Shaping a minibinder against a YdhG-like protein

The starting design is an 80-residue, three-helix minibinder, and its target is a bacterial YdhG-like domain-containing protein.

Target: MDSEIKTYNQQQEAGYKSICDLLSREIDRNLPEAEGKIWHSHPVWFLDGNPTVGYSKQKPGIRLMFWSGADFAEPGLNVIGKKFKDASIFYTDAAEVNTADLHRWLEKARDIQWDYKNLVKRKGRLERLK

Starting binder: MKSEREEIVEAAYELHKRFFKEYKTPEEQLDFVNNSPSIQISFSLALSLLEISAKELEEDVKKFDEYIEELKKEVEEKLK

A model of the two together, with the target as the first chain:
């Protein structure tokens, strides 16, 4: 696990730290080929330079977001992006994290990708990568 | 004459402003600001491919992040 991500998790309140630690461990275990780093103040994992999955502390709780999750056909990712293909879920307790769902979502994230790395260069046009 | 750096900076602000204006309520605007890290990440990646200093990249990224944070605070005030 990236040391900056460990630091991010350690800075969270105890309940939220438990969620972040669980998410980062499961992401690292299920996507060992991904590069995880802090990007714009929160943890993001990249596959071939493309942002894929990440989490951040927000007012409702810890938000887990998949950049291409709107195409996973996964109702558990119940916060759907309006302009992009992102989908998210919020956690307030580590017991809420269903690791079987998370494993399945991470597998889908490997194969379903929109090209976010070129979004600004394409002036907001989001194109399918895989 | 605009440099490639200036063009990328302007494109990122223009894109974010355009999408932000498409929302009509403070609730929708807050959702966009909290759920649009994709523009920030793409902006940083585009700058990282240029022949600019690390300091210049950090300044541009910091200013954009600060702009977004101020916009978030403004929307949050409307929801109180």
């Amino acid at each position: 696990m990236d040391s900056e991500i460990k630091t991010y998790n350690q800075q969270q309140e105890a309940g939220y730290k438990s969620i972040c630690d669980l998410l980062s461990r499961e992401i690292d275990r299920n996507l060992p080929e991904a590069e995880g780093k802090i990007w714009h103040s929160h943890p993001v994992w990249f596959l071939d330079g493309n942002p894929t999955v990440g989490y951040s502390k927000q007012k409702p709780g810890i938000r887990l977001m998949f950049w291409s999750g709107a195409d996973f056909a996964e109702p558990g990712l119940n916060v759907i992006g309006k302009k992009f293909k992102d989908a998210s879920i919020f956690y307030t307790d580590a017991a809420e994290v269903n690791t079987a769902d998370l494993h399945r979502w991470l597998e889908k994230a490997r194969d379903i990708q929109w090209d976010y790395k070129n979004l600004v260069k394409r002036k907001g046009r989001l194109e399918r990568l895989k | 004459m605009k440099s490639e750096r200036e063009e990328i900076v302007e494109a990122a602000y223009e894109l974010h402003k355009r999408f932000f204006k498409e929302y009509k309520t403070p609730e929708e605007q807050l959702d966009f600001v909290n759920n649009s890290p994709s523009i920030q990440i793409s902006f940083s990646l585009a700058l990282s491919l240029l022949e600019i200093s690390a300091k210049e990249l950090e300044e541009d990224v910091k200013k954009f992040d600060e702009y977004i944070e101020e916009l978030k605070k403004e929307v949050e005030e409307k929801l109180k």

All structures and binding effects here are computed, not measured.

The binder's second helix makes most of the contacts, with Ile41 against the target's Trp39, Val44, Phe46, Pro51 and Trp67. The first helix lies along the target's Val120, Lys123, Phe84 and Lys83, and the third reaches the target's His40. Each variant is compared with the baseline, the best design so far. Substitutions are always in the binder, and residues are the binder's unless assigned to the target.

Is binding tighter or looser after P37I and A46L? In the second helix, Pro37 grazes the target's His42, Met65 and Trp67, and Ala46 rests on target Lys121. Prediction: much tighter. Ile37 packs against target His42 and Trp67, Leu46 adds target Val120, and Asn35 gains a hydrogen bond to target Asp86. Larger nonpolar side chains probably fill the space better, though their contributions cannot be separated. This becomes the baseline.

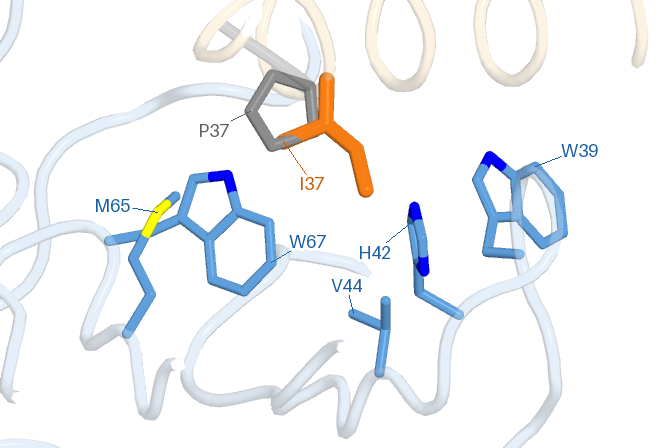
P37I near target His42, Met65 and Trp67, with the old side chain gray, the new one orange and target residues blue. Only one of the repeated predictions is pictured each time, with dashes for its possible hydrogen bonds; a bond that most other predictions lack is treated as absent in the text.

If we make L45V and L46T, do we lose affinity? Leu45 lies against the target's Trp39 and Lys117, and Leu46 against its Val120 and Lys121. Prediction: yes, affinity falls. Both replacements only skim the target, probably because these shorter, branched side chains lack leucine's reach.

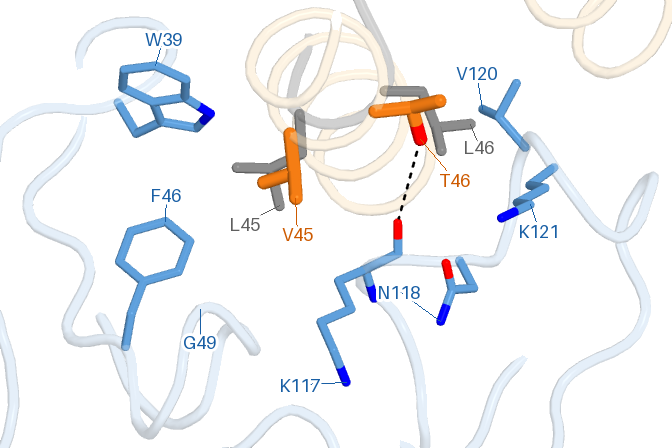
L45V and L46T near target Trp39, Lys117, Val120 and Lys121.

Do S42T and L46D weaken binding? Ser42, midway along the second helix, hydrogen-bonds to the backbone of target Lys117, Leu119 and Val120, while Leu46 covers target Val120 and Lys121. Prediction: yes, greatly. Thr42 bonds to the backbone of target Tyr116 and Lys117 instead, and Asp46 loses target Val120. The extra methyl may disturb a close fit, and a carboxylate is a poor partner for valine.

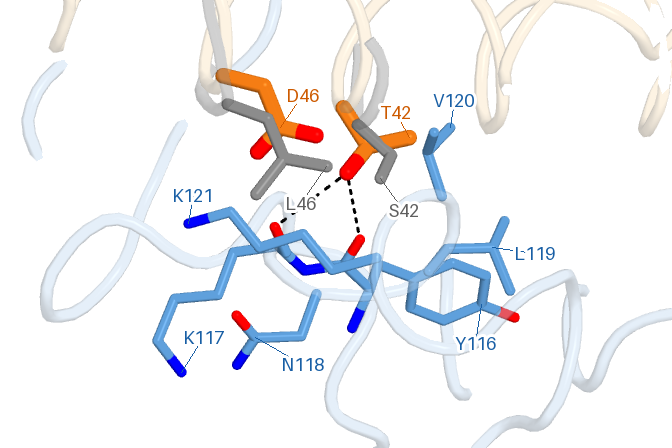
S42T and L46D near target Tyr116, Lys117, Leu119, Val120 and Lys121.

What are E22S and L46F likely to do to binding? Glu22, in the first helix, forms a salt bridge with target Lys83, and Leu46 meets target Val120 and Lys121. Prediction: diminish it sharply. No reliable complex emerges, so new contacts cannot be read. Serine cannot keep the salt bridge, and phenylalanine may be too bulky.

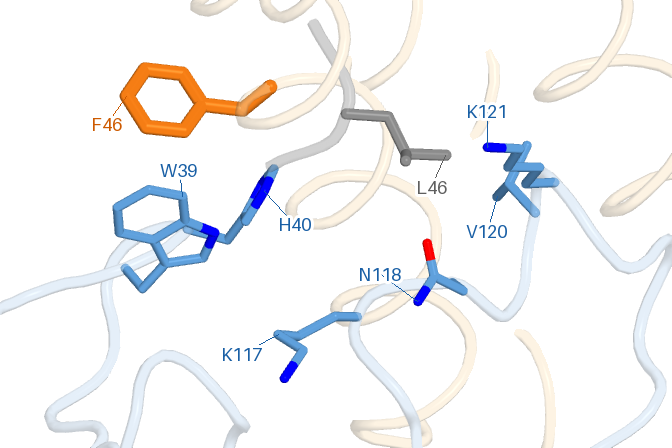
L46F overlaid on the baseline pose, near target Val120 and Lys121.

What happens to binding if we introduce Q40T, F43L and L45E? Gln40 touches target His40 and bonds to it through the backbone, Phe43 brushes target Val120, and Leu45 contacts target Trp39 and Lys117. Prediction: binding decreases steeply. Leu43 stays marginal, Thr40 loses the hydrogen bond, and Glu45 loses target Trp39. Ser38 and Ile39 also leave target Phe84. As with valine earlier, position 45 seems to need leucine's nonpolar reach.

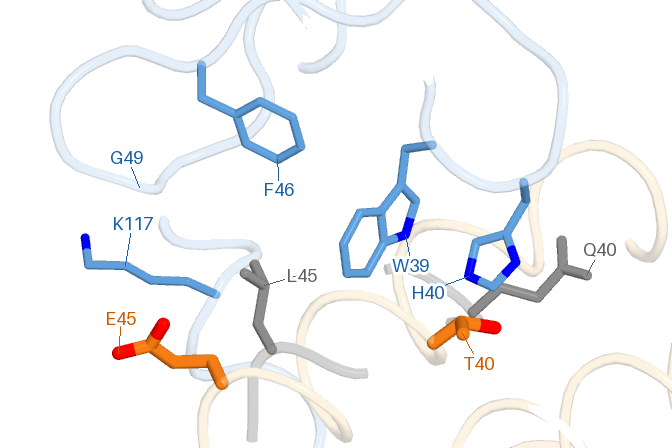
L45E and Q40T near target Trp39, His40 and Lys117.

How would you characterise binding with F19W, N35D and D65L? Phe19, in the first helix, sits against target Lys83 and Phe84. Asn35 hydrogen-bonds to target Asp86, and Asp65, in the third helix, to target His40. Prediction: severely impaired, with no trustworthy pose. Asp35 could repel target Asp86, leucine cannot replace the bond at 65, and tryptophan may crowd its site.

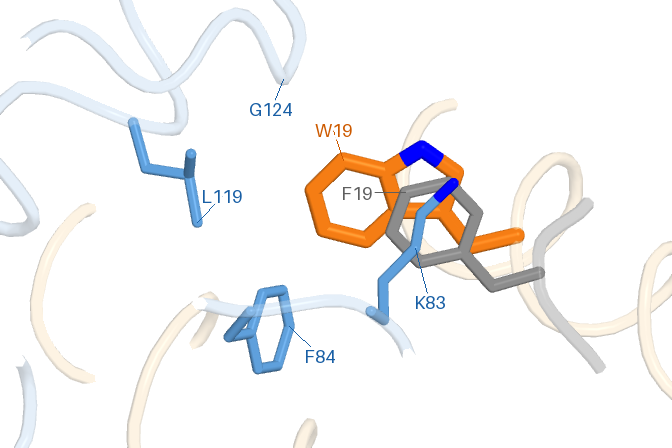
F19W near target Lys83, Phe84 and Leu119.

Is binding tighter or looser after A12W and S42V? Ala12, in the first helix, touches target Val120, and Ser42 bonds to the target backbone around it. Prediction: far looser, and the binder's placement is uncertain. Valine has no hydroxyl for those bonds, although the large tryptophan may also contribute.

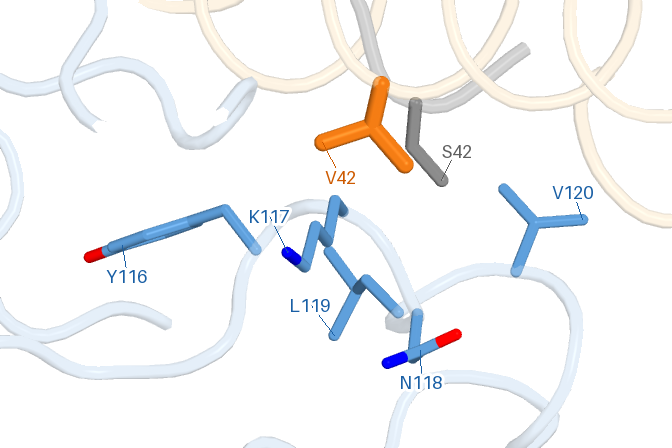
S42V near target Lys117, Leu119 and Val120.

Do we lose affinity with E22Q and S38Y? Glu22 pairs with target Lys83. Ser38, in the second helix, hydrogen-bonds to target Trp67 and nestles against target Phe84 and Tyr116. Prediction: yes, affinity falls heavily, leaving no dependable pose. Glutamine removes the charge, and tyrosine plausibly overfills a site already lined with rings.

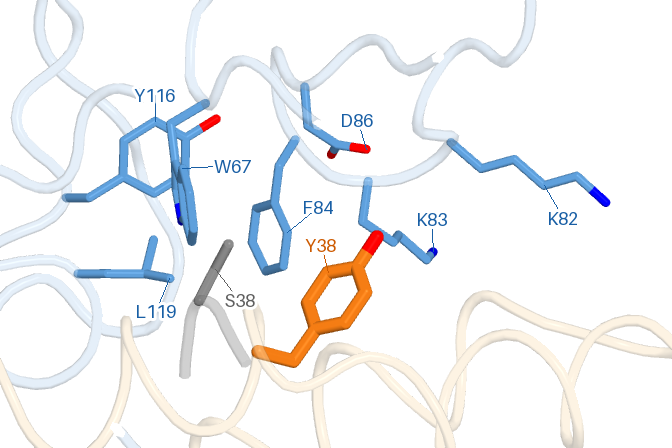
S38Y overlaid on the baseline pose, near target Trp67, Phe84 and Tyr116.

Do A12K, E22D and V61T weaken binding? Ala12 contacts target Val120, Glu22 pairs with target Lys83, and Val61, in the third helix, grazes target His40. Prediction: yes, drastically. The complex is too uncertain to interpret. Aspartate keeps the charge but may be too short, while lysine adds a charge beside a nonpolar target residue.

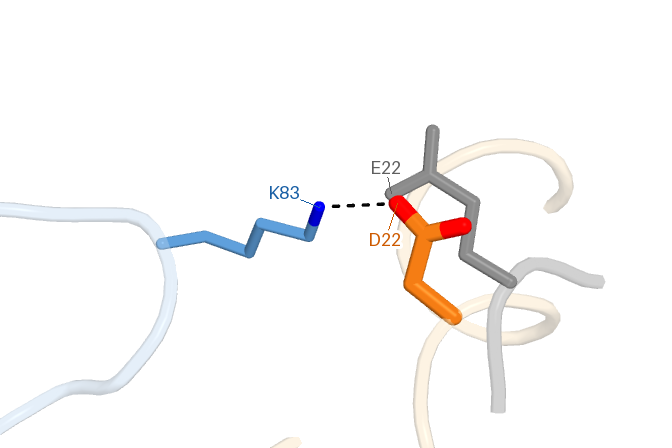
E22D near target Lys83.

What are D31E, I39L and S42I likely to do? All lie in the second helix, where Asp31 has no steady partner, Ile39 leans on target Phe84, and Ser42 bonds to the target backbone. Prediction: greatly diminish binding, with no settled pose. The first two substitutions are conservative, so suspicion falls on isoleucine, which adds bulk and removes the hydroxyl.

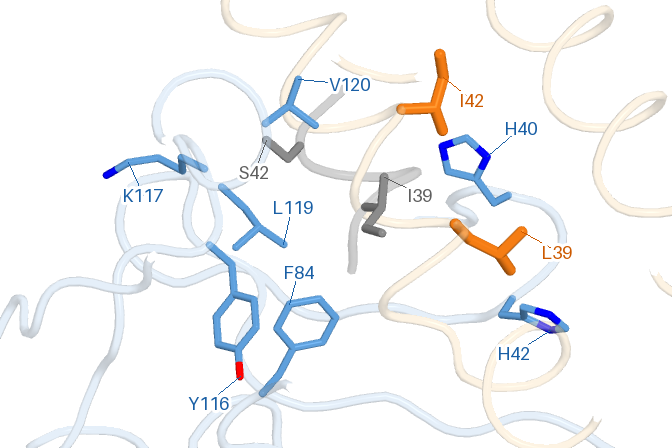
S42I and I39L overlaid on the baseline pose, near target Phe84, Lys117, Leu119 and Val120.

What happens if we introduce R18Y, D31R and S38K? Arg18, in the first helix, bonds to the backbone of target Lys123, Asp31 makes no lasting contact, and Ser38 bonds to target Trp67. Prediction: binding drops sharply, and no credible arrangement appears. A long, charged lysine probably fits poorly among the target's rings, and the added positive charge may also count against it on this lysine-rich surface.

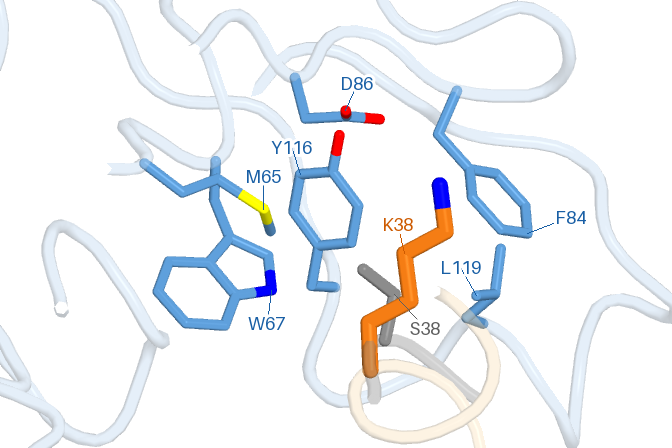
S38K overlaid on the baseline pose, near target Trp67, Phe84 and Tyr116.

How does binding fare with A11E and D31L? Ala11, in the first helix, just reaches target Val120, and Asp31 has no regular partner. Prediction: it is badly impaired. Yet Glu11 gains a salt bridge with target Lys123, and Leu31 brushes target Arg63 and Val79. These contacts do not explain the decline, and a new salt bridge evidently guarantees nothing.

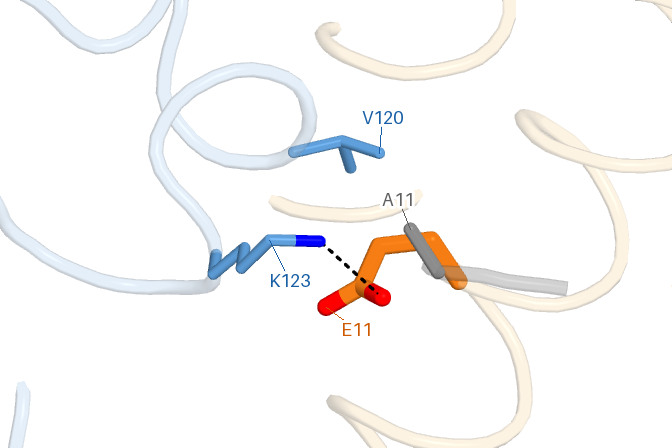
A11E near target Val120 and Lys123.

Is binding tighter or looser after F19R, N35D and F43M? Phe19 contacts target Lys83 and Phe84, Asn35 bonds to target Asp86, and Phe43 skims target Val120. Prediction: much looser, without a convincing pose. Arginine puts positive charge near a target lysine, and Asp35 may again repel target Asp86. Positions 19 and 35 change together both times, so neither can be singled out.

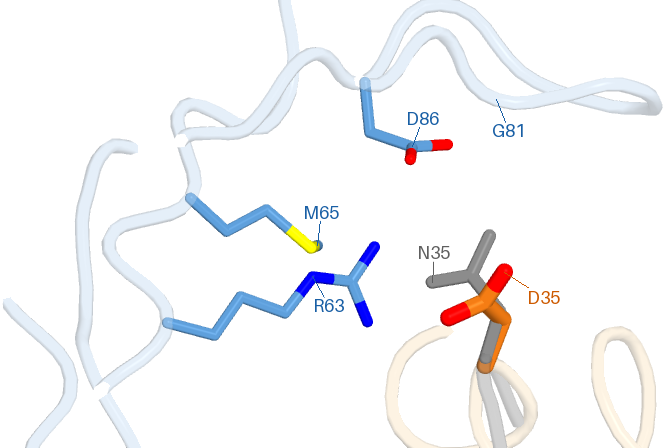
N35D overlaid on the baseline pose, near target Arg63 and Asp86.

If we make I8L, S38T and L49E, do we lose affinity? Ile8, in the first helix, hardly reaches target Val120. Ser38 bonds to target Trp67, and Leu49, late in the second helix, has no steady partner. Prediction: no, we gain it. Leu8 packs against target Val120, Thr38 keeps the hydrogen bond while adding packing against target Trp67, and Glu49 forms a salt bridge with target Lys117. Together these seem to outweigh the contacts lost from Ala12 to target Val120 and from Ile37 to target Trp67. This becomes the baseline.

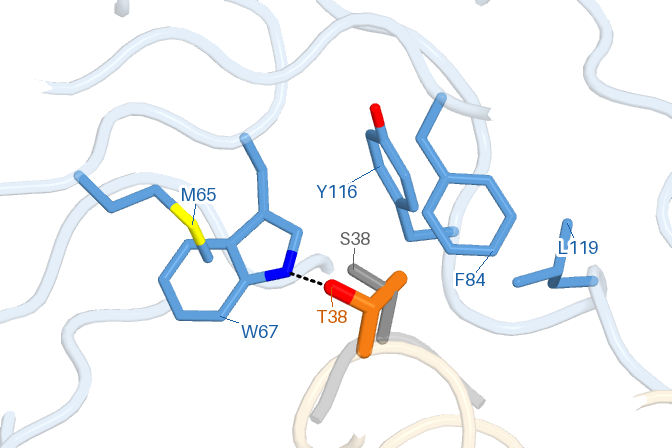
S38T near target Trp67, Phe84 and Tyr116.

Do A12W and Q40D weaken binding? Ala12 now only grazes target Val120, and Gln40 packs against and bonds to target His40. Prediction: yes, by a wide margin. Trp12 gains no real contact, Asp40 keeps glutamine's interactions, and Thr38 loses its packing against target Trp67. Such small changes leave the size of the drop unexplained.

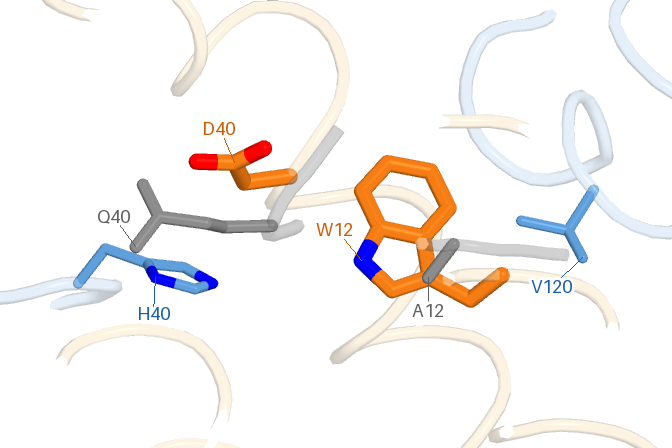
Q40D and A12W near target His40 and Val120.

What are L8K, F43M and E49R likely to do? Leu8 rests on target Val120, Phe43 brushes it, and Glu49 pairs with target Lys117. Prediction: diminish binding. Lys8 and Met43 make only glancing contact with target Val120, and Arg49 trades the salt bridge for a hydrogen bond to target Asn118. The lost packing and reversed charge are both plausible causes.

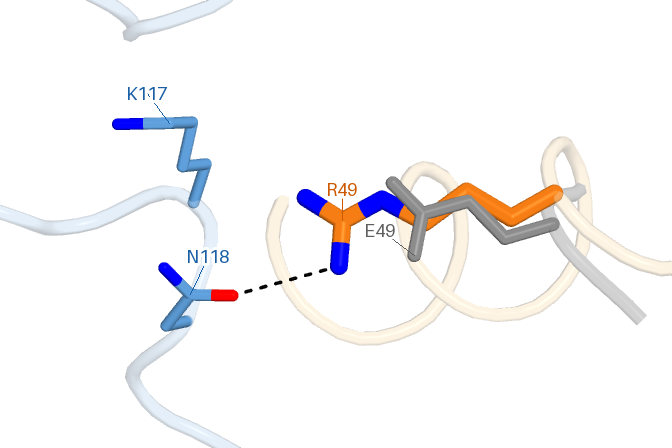
E49R near target Lys117 and Asn118.

What happens if we introduce A54P and E69K? Ala54 and Glu69 belong to the third helix, and neither contacts the target steadily. Prediction: binding stays about the same. The replacements also remain off the interface, which probably explains the tolerance. Neither is carried forward.

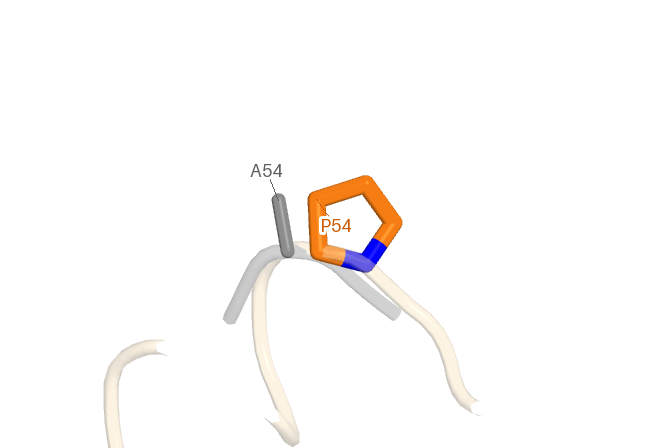
A54P, with no target residue close enough to be drawn.

How would you characterise binding with Y23D, D31Y and S42I? Tyr23, in the loop after the first helix, lies against target Lys82 and Lys83. Asp31 grazes target Arg63, and Ser42 bonds to the backbone of target Tyr116, Lys117, Leu119 and Val120. Prediction: severely impaired, with no reliable pose. Isoleucine again cannot supply serine's side-chain bonds, and losing the tyrosine ring may add to the cost.

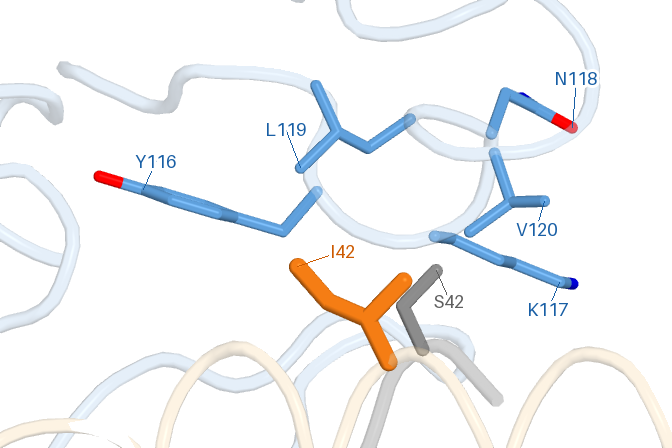
S42I near target Tyr116, Lys117, Leu119 and Val120.

Is binding tighter or looser after E22N, N34Q and E49M? Glu22 and Glu49 pair with target Lys83 and Lys117 respectively, and Asn34, in the second helix, brushes target Gln58. Prediction: far looser, and the pose is unresolved. Removing both charges rules out both salt bridges, a likelier cause than the modest lengthening at 34.

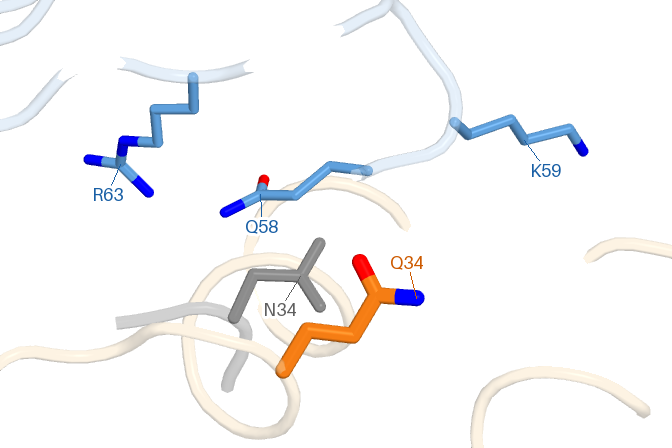
N34Q near target Gln58, Lys59 and Arg63.

The best design overall carries I8L, P37I, S38T, A46L and L49E. It has a confidently modelled interface and is predicted to bind far better than the start.

Final binder: MKSEREELVEAAYELHKRFFKEYKTPEEQLDFVNNSITIQISFSLLLSELEISAKELEEDVKKFDEYIEELKKEVEEKLK

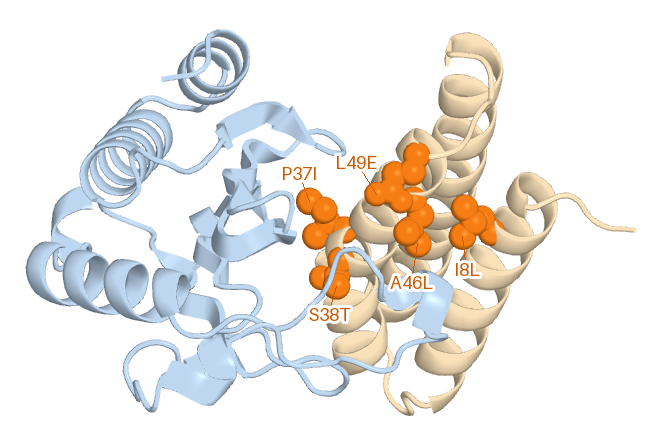
The final complex, with the target pale blue, the binder pale orange and side chains that differ from the start as orange spheres.

What does this target want from a binder? Because substitutions come in groups, preferences at single positions are inferences. The predictions favor nonpolar side chains along the second helix: Ile37 beside target His40 and His42, Ile39 on target Phe84, the never-varied Ile41 in the hydrophobic patch, Leu45 on target Trp39, and Leu46 on target Val120. Leu8, Leu15 and Phe19 extend this packing from the first helix.

They also favor small hydroxyl side chains where the fit is close: threonine or serine at 38, and serine at 42, facing the target backbone. Gln40, Ser44 and Asp65 engage target His40, while Glu22, Glu28 and Glu49 pair with target Lys83, Lys82 and Lys117.

The predictions argue against large side chains at 12 and 38, branched ones at 42, shorter or charged replacements for Leu45 and Leu46, and giving up the glutamate at 22 or 49.